The target is a type II toxin-antitoxin system RelE/ParE family toxin from Vibrio tritonius.

Target sequence: MAKRIYVTPLFNKDFLKSELCNGDLISACREIESGNYDASLGGLLYKQRIARKGQGKSGGYRAIVGARIHDVFVFLFLFAKNEQDNISKAEKEALKKLAAVYLKPKVDYAKLEAMVADGSLIKIE

Starting nanobody, numbered sequentially along its chain: QVQLQESGGGLVQPGGSLRLSCAASGSISDFAFLGWYRQPPGKQREWVATIIFGSYTDYADSVKGRFAISRDNAKNTVYLQMNDLKPEDTAVYYCNAISPRGSSWGQGTQVTVSS

Backbone model:
Amino acid sequence: MAKRIYVTPLFNKDFLKSELCNGDLISACREIESGNYDASLGGLLYKQRIARKGQGKSGGYRAIVGARIHDVFVFLFLFAKNEQDNISKAEKEALKKLAAVYLKPKVDYAKLEAMVADGSLIKIE
Amino acid sequence: QVQLQESGGGLVQPGGSLRLSCAASGSISDFAFLGWYRQPPGKQREWVATIIFGSYTDYADSVKGRFAISRDNAKNTVYLQMNDLKPEDTAVYYCNAISPRGSSWGQGTQVTVSS
């Protein structure tokens, strides 16, 4: 079924510099839906490995994704494994606050679309 | 690491207004959350207002309709316009900037609402 996939402007900045494409993000969402994620971080956050072409998942990127699974995915943070092994406690708390803006107490689709319209969020086809 | 410095606090009578400013040493456009917190005398720090990516704002119920958060990215400054001030608004007000890479806090500015 169709799902709504968004990226934050901060995520998009790193995403556009990477070799990743929209298909990689869509595949990551499918894997999260199947329970094939690297970690659940609480607060509707998931850590997901995204492979670089030709390198497999261990040599690629990590994404922190806020999600209500089967409904909405918001990609919040992207980092390369060789630059950072994990996120700090402070980073995790900040990312939980970001996820809450988009996903809690429930998803408000009109709010998300308003954010897309004003450039605070970017929708992935 | 961005440094934050608040200003604009002071003594004001009930019903009055103040505008707080938070000047950043670097670009605030890269932060996901910009906000204001306050610490009333003898109490824990509490959230007041947030602005994300320059458009979406949210407020604590106790200040909704009276306070307005805004930002000027060109000046790297966040503002808190406080109207219809009440004695319970007395607190040290702190500016906060949060990104996935960490957070920054200002030193605080005292607001006192008293006859």
């Amino acid at each position: 079924m169709a799902k709504r996939i968004y990226v934050t402007p901060l995520f998009n900045k790193d995403f556009l510099k990477s070799e990743l494409c929209n298909g990689d993000l869509i595949s990551a969402c499918r894997e999260i839906e199947s329970g094939n994620y690297d970690a659940s971080l609480g607060g509707l956050l998931y850590k997901q490995r995204i492979a670089r072409k030709g390198q497999g998942k261990s040599g690629g990127y990590r994404a922190i994704v806020g999600a209500r699974i089967h409904d909405v995915f918001v990609f919040l943070f992207l980092f390369a494994k060789n630059e950072q092994d994990n996120i700090s406690k402070a980073e995790k708390e900040a990312l939980k606050k970001l996820a809450a803006v988009y996903l809690k107490p429930k998803v408000d689709y009109a709010k998300l679309e308003a954010m897309v319209a004003d450039g605070s969020l970017i929708k992935i086809e | 690491q961005v440094q934050l410095q608040e200003s604009g606090g002071g003594l004001v009578q009930p019903g009055g207004s103040l505008r707080l400013s938070c000047a950043a040493s670097g670009s605030i456009s890269d932060f996901a959350f910009l906000g204001w917190y306050r610490q009333p005398p003898g109490k824990q720090r509490e959230w007041v207002a947030t602005i994300i990516f320059g458009s979406y704002t949210d407020y604590a119920d106790s200040v909704k309709g009276r306070f307005a958060i805004s930002r000027d990215n060109a000046k790297n400054t966040v503002y808190l316009q406080m109207n219809d001030l009440k004695p319970e608004d007395t607190a040290v007000y702190y500016c906060n900037a949060i990104s996935p890479r960490g957070s920054s806090w200002g030193q605080g500015t005292q607001v006192t609402v008293s006859s």

All structures and binding effects described here are computed, not measured.

## Tryptophan at 56

What does tryptophan do in place of the binder's Tyr56, a CDR2 residue that rests against target Val101, Lys111 and Met115 and hydrogen-bonds to the lysine?

The prediction hardly moves, so the starting design remains the parent, the design to beat. Tryptophan keeps only the Val101 contact, though new CDR3 contacts with target Glu83 and Glu91 may compensate.

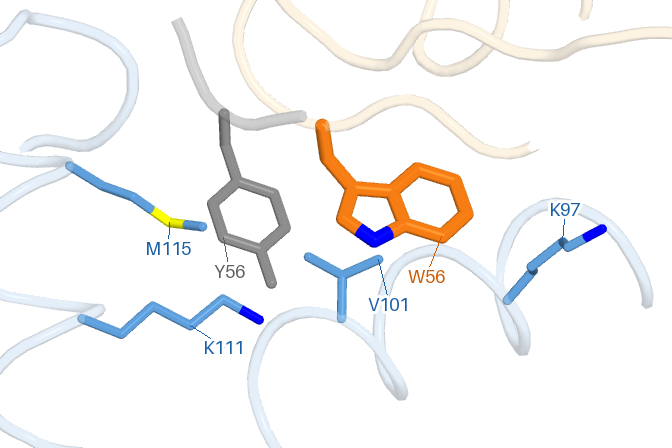
Tryptophan (orange) in place of Tyr56 (gray), with target Lys97, Val101, Lys111 and Met115 in blue. Each close-up shows one of several predicted models, with close polar atoms joined by dashes; only those that persist from model to model count as bonds in the text.

## Tyrosine at 52

Ile52 in CDR2 lies against target Val101. How does tyrosine fare in its place?

This candidate outperforms the parent in silico and takes over. The pose shifts, and Tyr52 touches target Val101 and Met115 while hydrogen-bonding to Lys111. A longer, hydroxyl-tipped side chain seems to suit a hydrophobic patch with a polar edge.

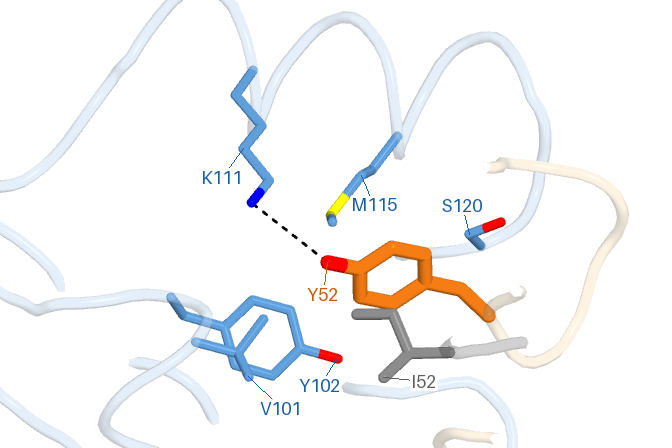
Tyrosine in place of Ile52, with target Val101, Tyr102, Lys111 and Met115.

## Tyrosine at 31

What about tyrosine in place of CDR1's Phe31, which only grazes target Leu10?

The computed result is a draw, and the parent stays. Tyrosine is just as peripheral, so its hydroxyl probably has little to do.

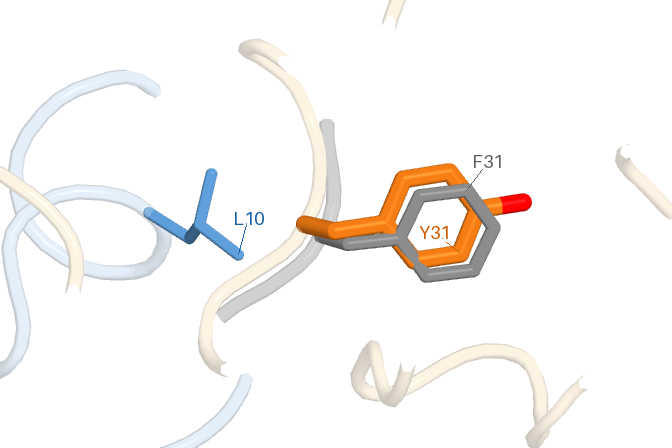
Tyrosine in place of Phe31, beside target Leu10.

## Arginine at 55

Ser55 in CDR2 hydrogen-bonds to target Asp118 through both backbone and side chain. What happens with arginine in its place?

Predicted binding is about the same, and serine is kept. Despite its complementary charge, arginine merely brushes target Asp118 and Ser120, forming no salt bridge.

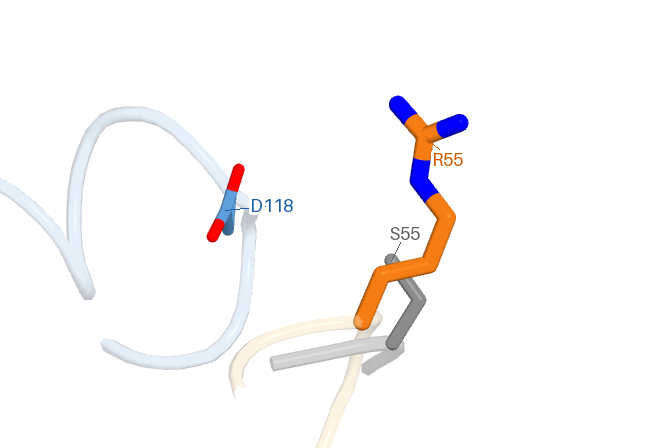
Arginine in place of Ser55, beside target Asp118.

## Asparagine at 54

How does the binder respond to asparagine in place of Gly54, a CDR2 residue in faint contact with target Asp118 and Ser120?

The predicted loss is large, and the candidate is dropped. No reliable bound arrangement emerges. The loop may need glycine's small size or its access to unusual backbone angles.

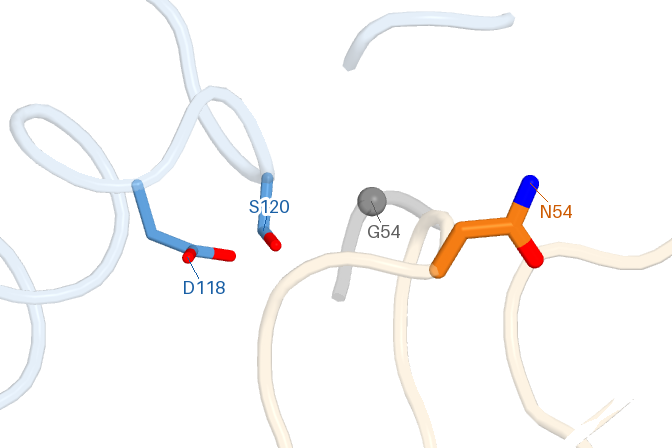
Asparagine in place of Gly54, overlaid on the parent's pose, with target Asp118 and Ser120.

## Tyrosine at 101

The binder's Arg101, in CDR3, leans on target Phe77, hydrogen-bonds to Gln84 and forms a salt bridge with Glu91. What comes of tyrosine in its place?

It underperforms badly in silico, so arginine stays. The binder can no longer be placed with confidence. Tyrosine cannot supply a positive charge for target Glu91, a plausible cause.

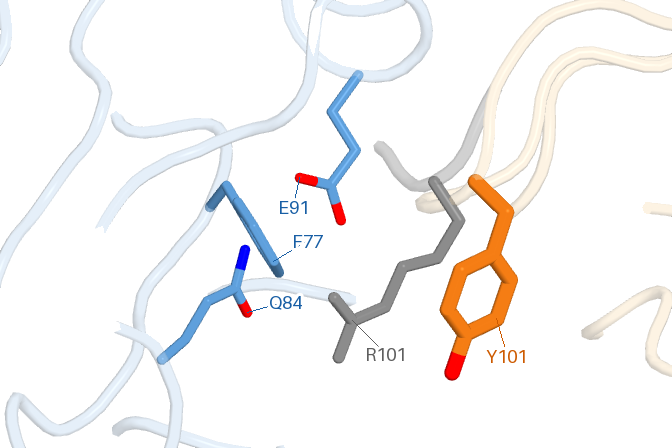
Tyrosine in place of Arg101, overlaid on the parent's pose, with target Phe77, Gln84 and Glu91.

## Leucine at 33

Phe33 in CDR1 sits against target Leu98, Val101 and Tyr102. What if leucine takes its place?

The substitution brings a predicted gain and is carried forward. Leu33 keeps target Leu98 and Val101 but gives up Tyr102. A smaller hydrophobic group may fit this helix more comfortably, though the contacts alone don't explain the gain.

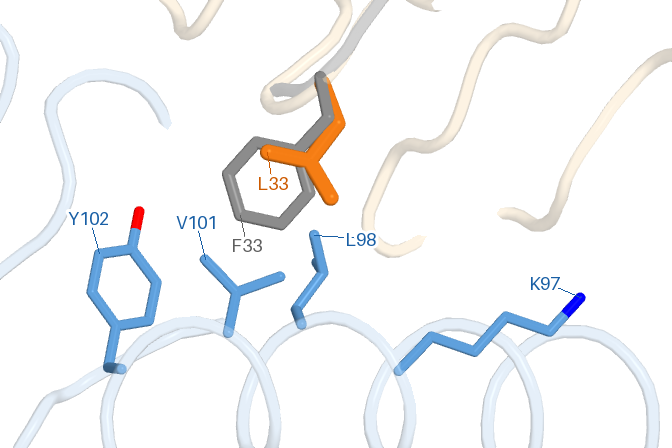
Leucine in place of Phe33, with target Lys97, Leu98, Val101 and Tyr102.

## Histidine at 33, leucine at 56

What follows from histidine in place of Leu33 together with leucine in place of Tyr56? In the parent, Leu33 covers target Leu98 and Val101, while Tyr56 meets Lys111 and Met115 and makes a backbone hydrogen bond to Asp118.

The pair underperforms in silico and is set aside. His33 only skims target Val101; Leu56 keeps Met115 and Asp118 but loses Lys111. Poorer hydrophobic packing at either position could be responsible.

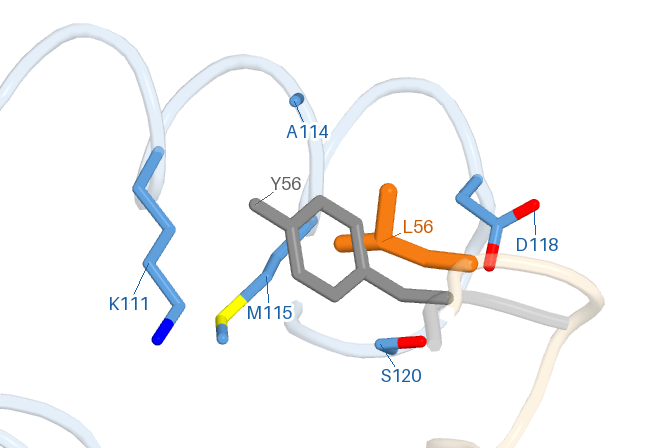
Leucine in place of Tyr56, with target Lys111, Met115 and Asp118.

## Valine at 52, tyrosine at 55

The binder's Tyr52 engages target Val101, Met115 and Lys111, and its Ser55 bonds to target Asp118. How do valine in place of Tyr52 and tyrosine in place of Ser55 compare?

Together they give a predicted loss, and neither is kept. Val52 makes only a backbone hydrogen bond to target Ser120, while Tyr55 lies along Asp118, Gly119 and Ser120. That packing may not repay what Tyr52 provided, though the effects can't be separated.

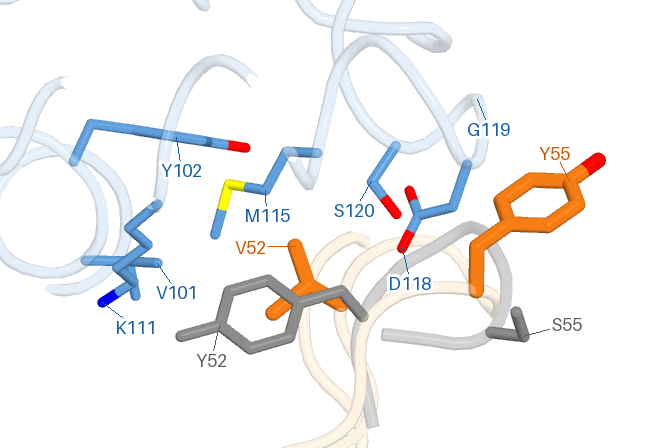
Valine in place of Tyr52 and tyrosine in place of Ser55, with target Val101, Lys111, Met115, Asp118 and Ser120.

## Proline at 52

And proline in place of Tyr52, whose side chain spans target Val101, Met115 and Lys111?

This candidate underperforms the parent by a wide margin in silico and is discarded. Proline scarcely reaches target Leu98 and Val101, and neighboring CDR2 residues lose hydrogen bonds to Asp118 and Ser120. Its rigid backbone probably distorts the loop, compounding the loss of the aromatic ring.

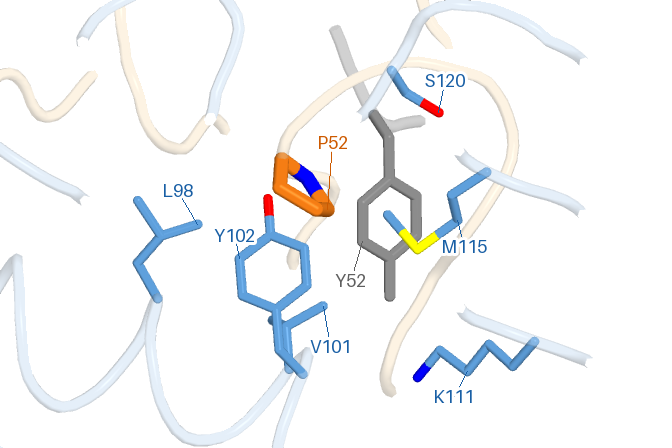
Proline in place of Tyr52, with target Leu98, Val101, Lys111 and Met115.

## Valine at 31, isoleucine at 53

What changes with valine in place of Phe31 and isoleucine in place of Phe53? The first ring grazes target Leu10; the second, in CDR2, presses on Pro9 and Leu10.

Little changes in the prediction, and the parent stands. Both replacements reproduce the old contacts, suggesting that this patch accepts hydrophobic groups without needing a ring.

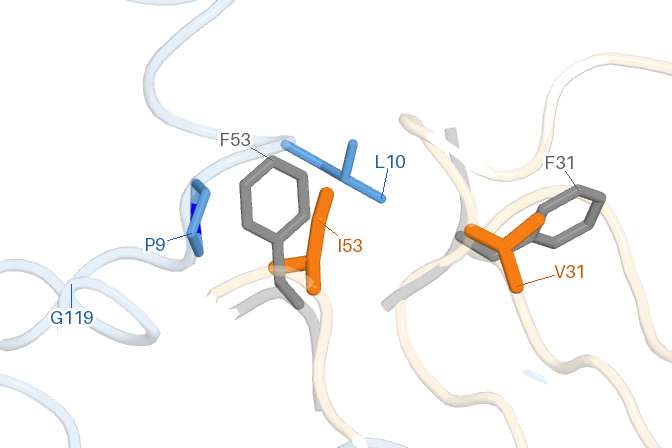
Isoleucine in place of Phe53 and valine in place of Phe31, with target Pro9, Leu10 and Gly119.

## Tyrosine at 58

Asp58 in CDR2 is just within reach of target Lys111. What does tyrosine in its place bring?

It brings a large predicted loss, so aspartate remains. Tyr58 hydrogen-bonds to target Lys111, while binder Tyr52 trades that lysine for target Tyr102 and Ser120. Some packing on target Leu98 and Leu10 also disappears. Replacing a small acid with a bulky ring seems to upset the surrounding network.

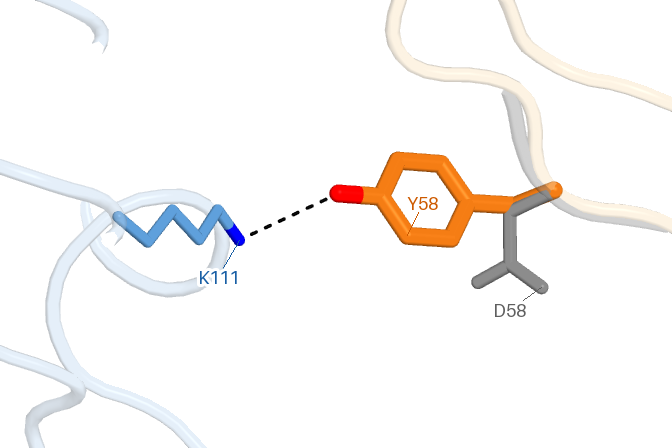
Tyrosine in place of Asp58, near target Lys111, with the parent overlaid on the new pose.

## Glutamate at 103

How does glutamate do in place of Ser103, a CDR3 residue in slight contact with target Ala94 and Lys97?

The candidate outperforms in silico and becomes the parent. Glu103 lies along target Lys97 and forms a salt bridge with it, while binder Tyr52 picks up target Tyr102. Added reach and a negative charge likely make a marginal position useful.

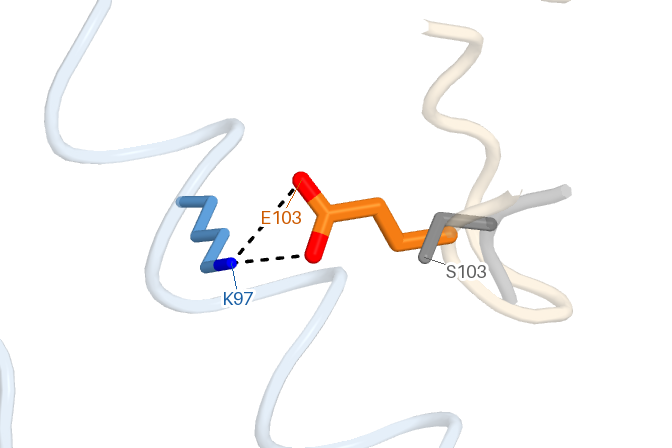
Glutamate in place of Ser103, beside target Lys97.

## Tryptophan at 56, leucine at 58

What about tryptophan in place of Tyr56 plus leucine in place of Asp58? In this parent, Tyr56 touches target Lys111, Ala114 and Met115, with a backbone bond to Asp118, and Asp58 forms a salt bridge with the lysine.

The result is a predicted loss, and both are dropped. Trp56 retains the packing and extends onto target Asp118 and Ser120, but Leu58 hardly meets Lys111. The missing salt bridge is the likelier cause, although Leu58 is not tested alone.

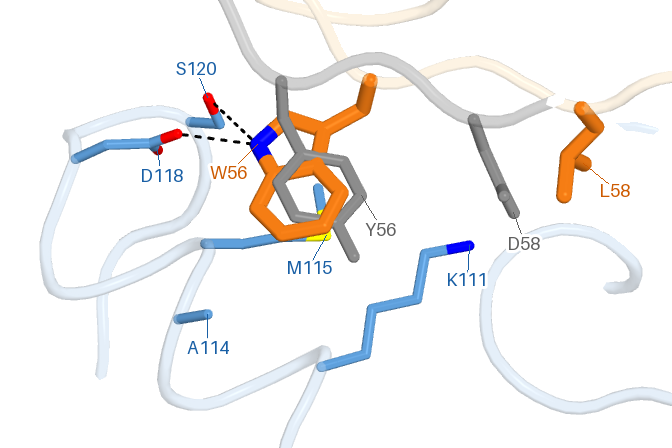
Tryptophan in place of Tyr56 and leucine in place of Asp58, with target Lys111, Ala114, Met115 and Asp118.

## Aspartate at 55

What is the effect of aspartate in place of Ser55, which hydrogen-bonds to target Asp118?

Candidate and parent come out level in silico, so serine stays. Asp55 sits loosely by target Asp118 and Ser120. Since arginine is also tolerated, serine's bonds appear dispensable.

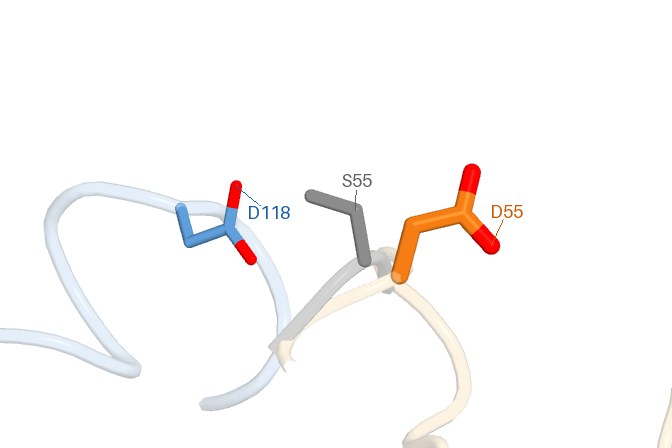
Aspartate in place of Ser55, beside target Asp118.

## Tryptophan at 56, arginine at 102

How does tryptophan in place of Tyr56 combine with arginine in place of Gly102? Tyr56 contacts target Lys111, Ala114, Met115 and Asp118, while CDR3's Gly102 skims target Ala90 and Ala94.

The combination yields a predicted gain, and both substitutions are kept. Trp56 holds the old contacts, adding packing on target Asp118 and a backbone bond to Ser120. Arg102 remains peripheral, though neighboring Arg101 now rests against target Glu91. The broader ring may help, but tryptophan alone makes no clear difference in the starting design, so neither substitution can claim the credit.

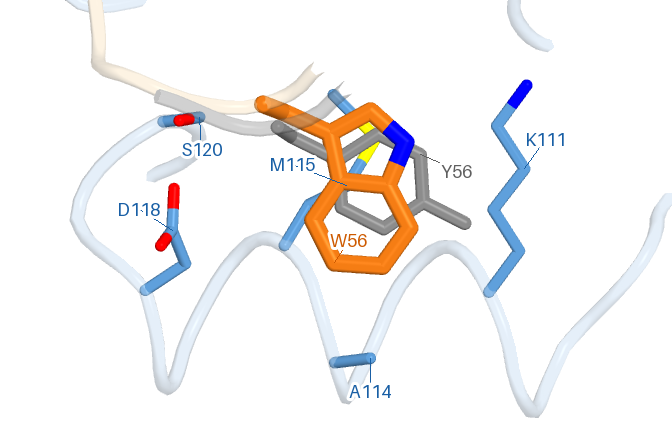
Tryptophan in place of Tyr56, with target Lys111, Ala114, Met115, Asp118 and Ser120.

## Alanine at 99

Ser99 in CDR3 lightly contacts target Ala94 and Leu98. What happens with alanine in its place?

A large predicted loss follows, and serine is retained. Ala99 only grazes target Ala94. Binder Ile98 and Pro100 lose their hold on target Leu98, and Ile98 also leaves Ala94, despite new CDR3 contacts elsewhere. The serine hydroxyl may support the loop's shape.

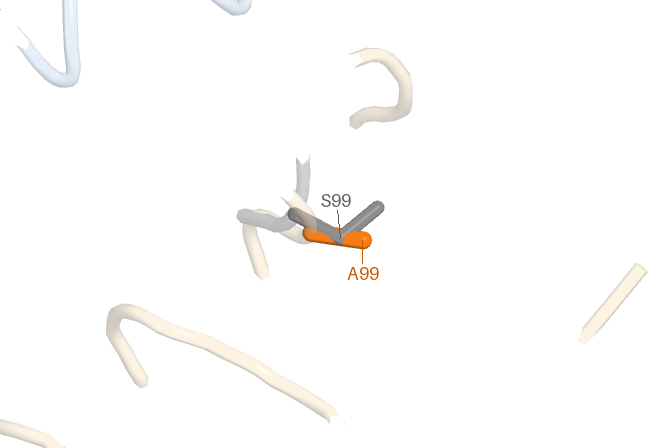
Alanine in place of Ser99, with no target residue near enough to show.

## What the predictions favor

The best design carries Leu33, Tyr52, Trp56, Arg102 and Glu103. It far outperforms the starting nanobody in silico, with a confidently predicted interface.

Final sequence: QVQLQESGGGLVQPGGSLRLSCAASGSISDFALLGWYRQPPGKQREWVATIYFGSWTDYADSVKGRFAISRDNAKNTVYLQMNDLKPEDTAVYYCNAISPRRESWGQGTQVTVSS

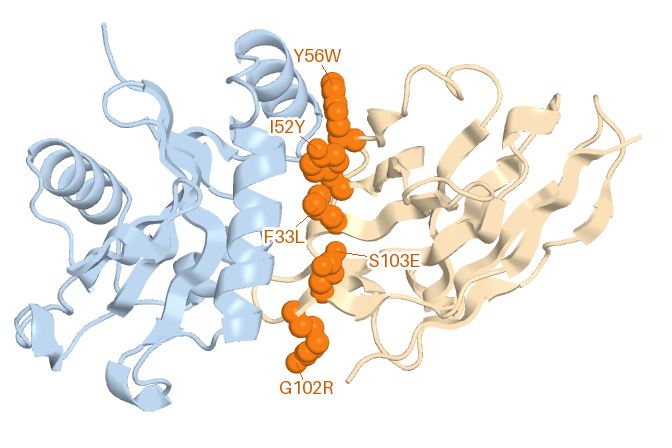
The final complex, with the target pale blue, the binder pale orange and the substituted side chains as orange spheres.

The predictions favor hydrophobic cover for the target helix bearing Leu98 and Val101, supplied by binder Ala32, Leu33, Ile98 and Pro100. In CDR2, they favor tyrosine at 52 to link target Val101, Met115 and Lys111, a large aromatic at 56 over Lys111 and Met115, and a hydrophobic group at 53 for Pro9 and Leu10.

Around that core, they reward matched charges: binder Asp58 with target Lys111, binder Arg101 with target Glu91, and binder Glu103 with target Lys97. Binder positions 31 and 55 appear forgiving.

The changes to avoid in the binder are those that remove the charge at 58 or 101, shrink Tyr52, or risk reshaping a loop, such as proline at 52, asparagine at 54 and alanine at 99. Gly54 and Ser99 hardly touch the target, yet the predictions strongly favor keeping both.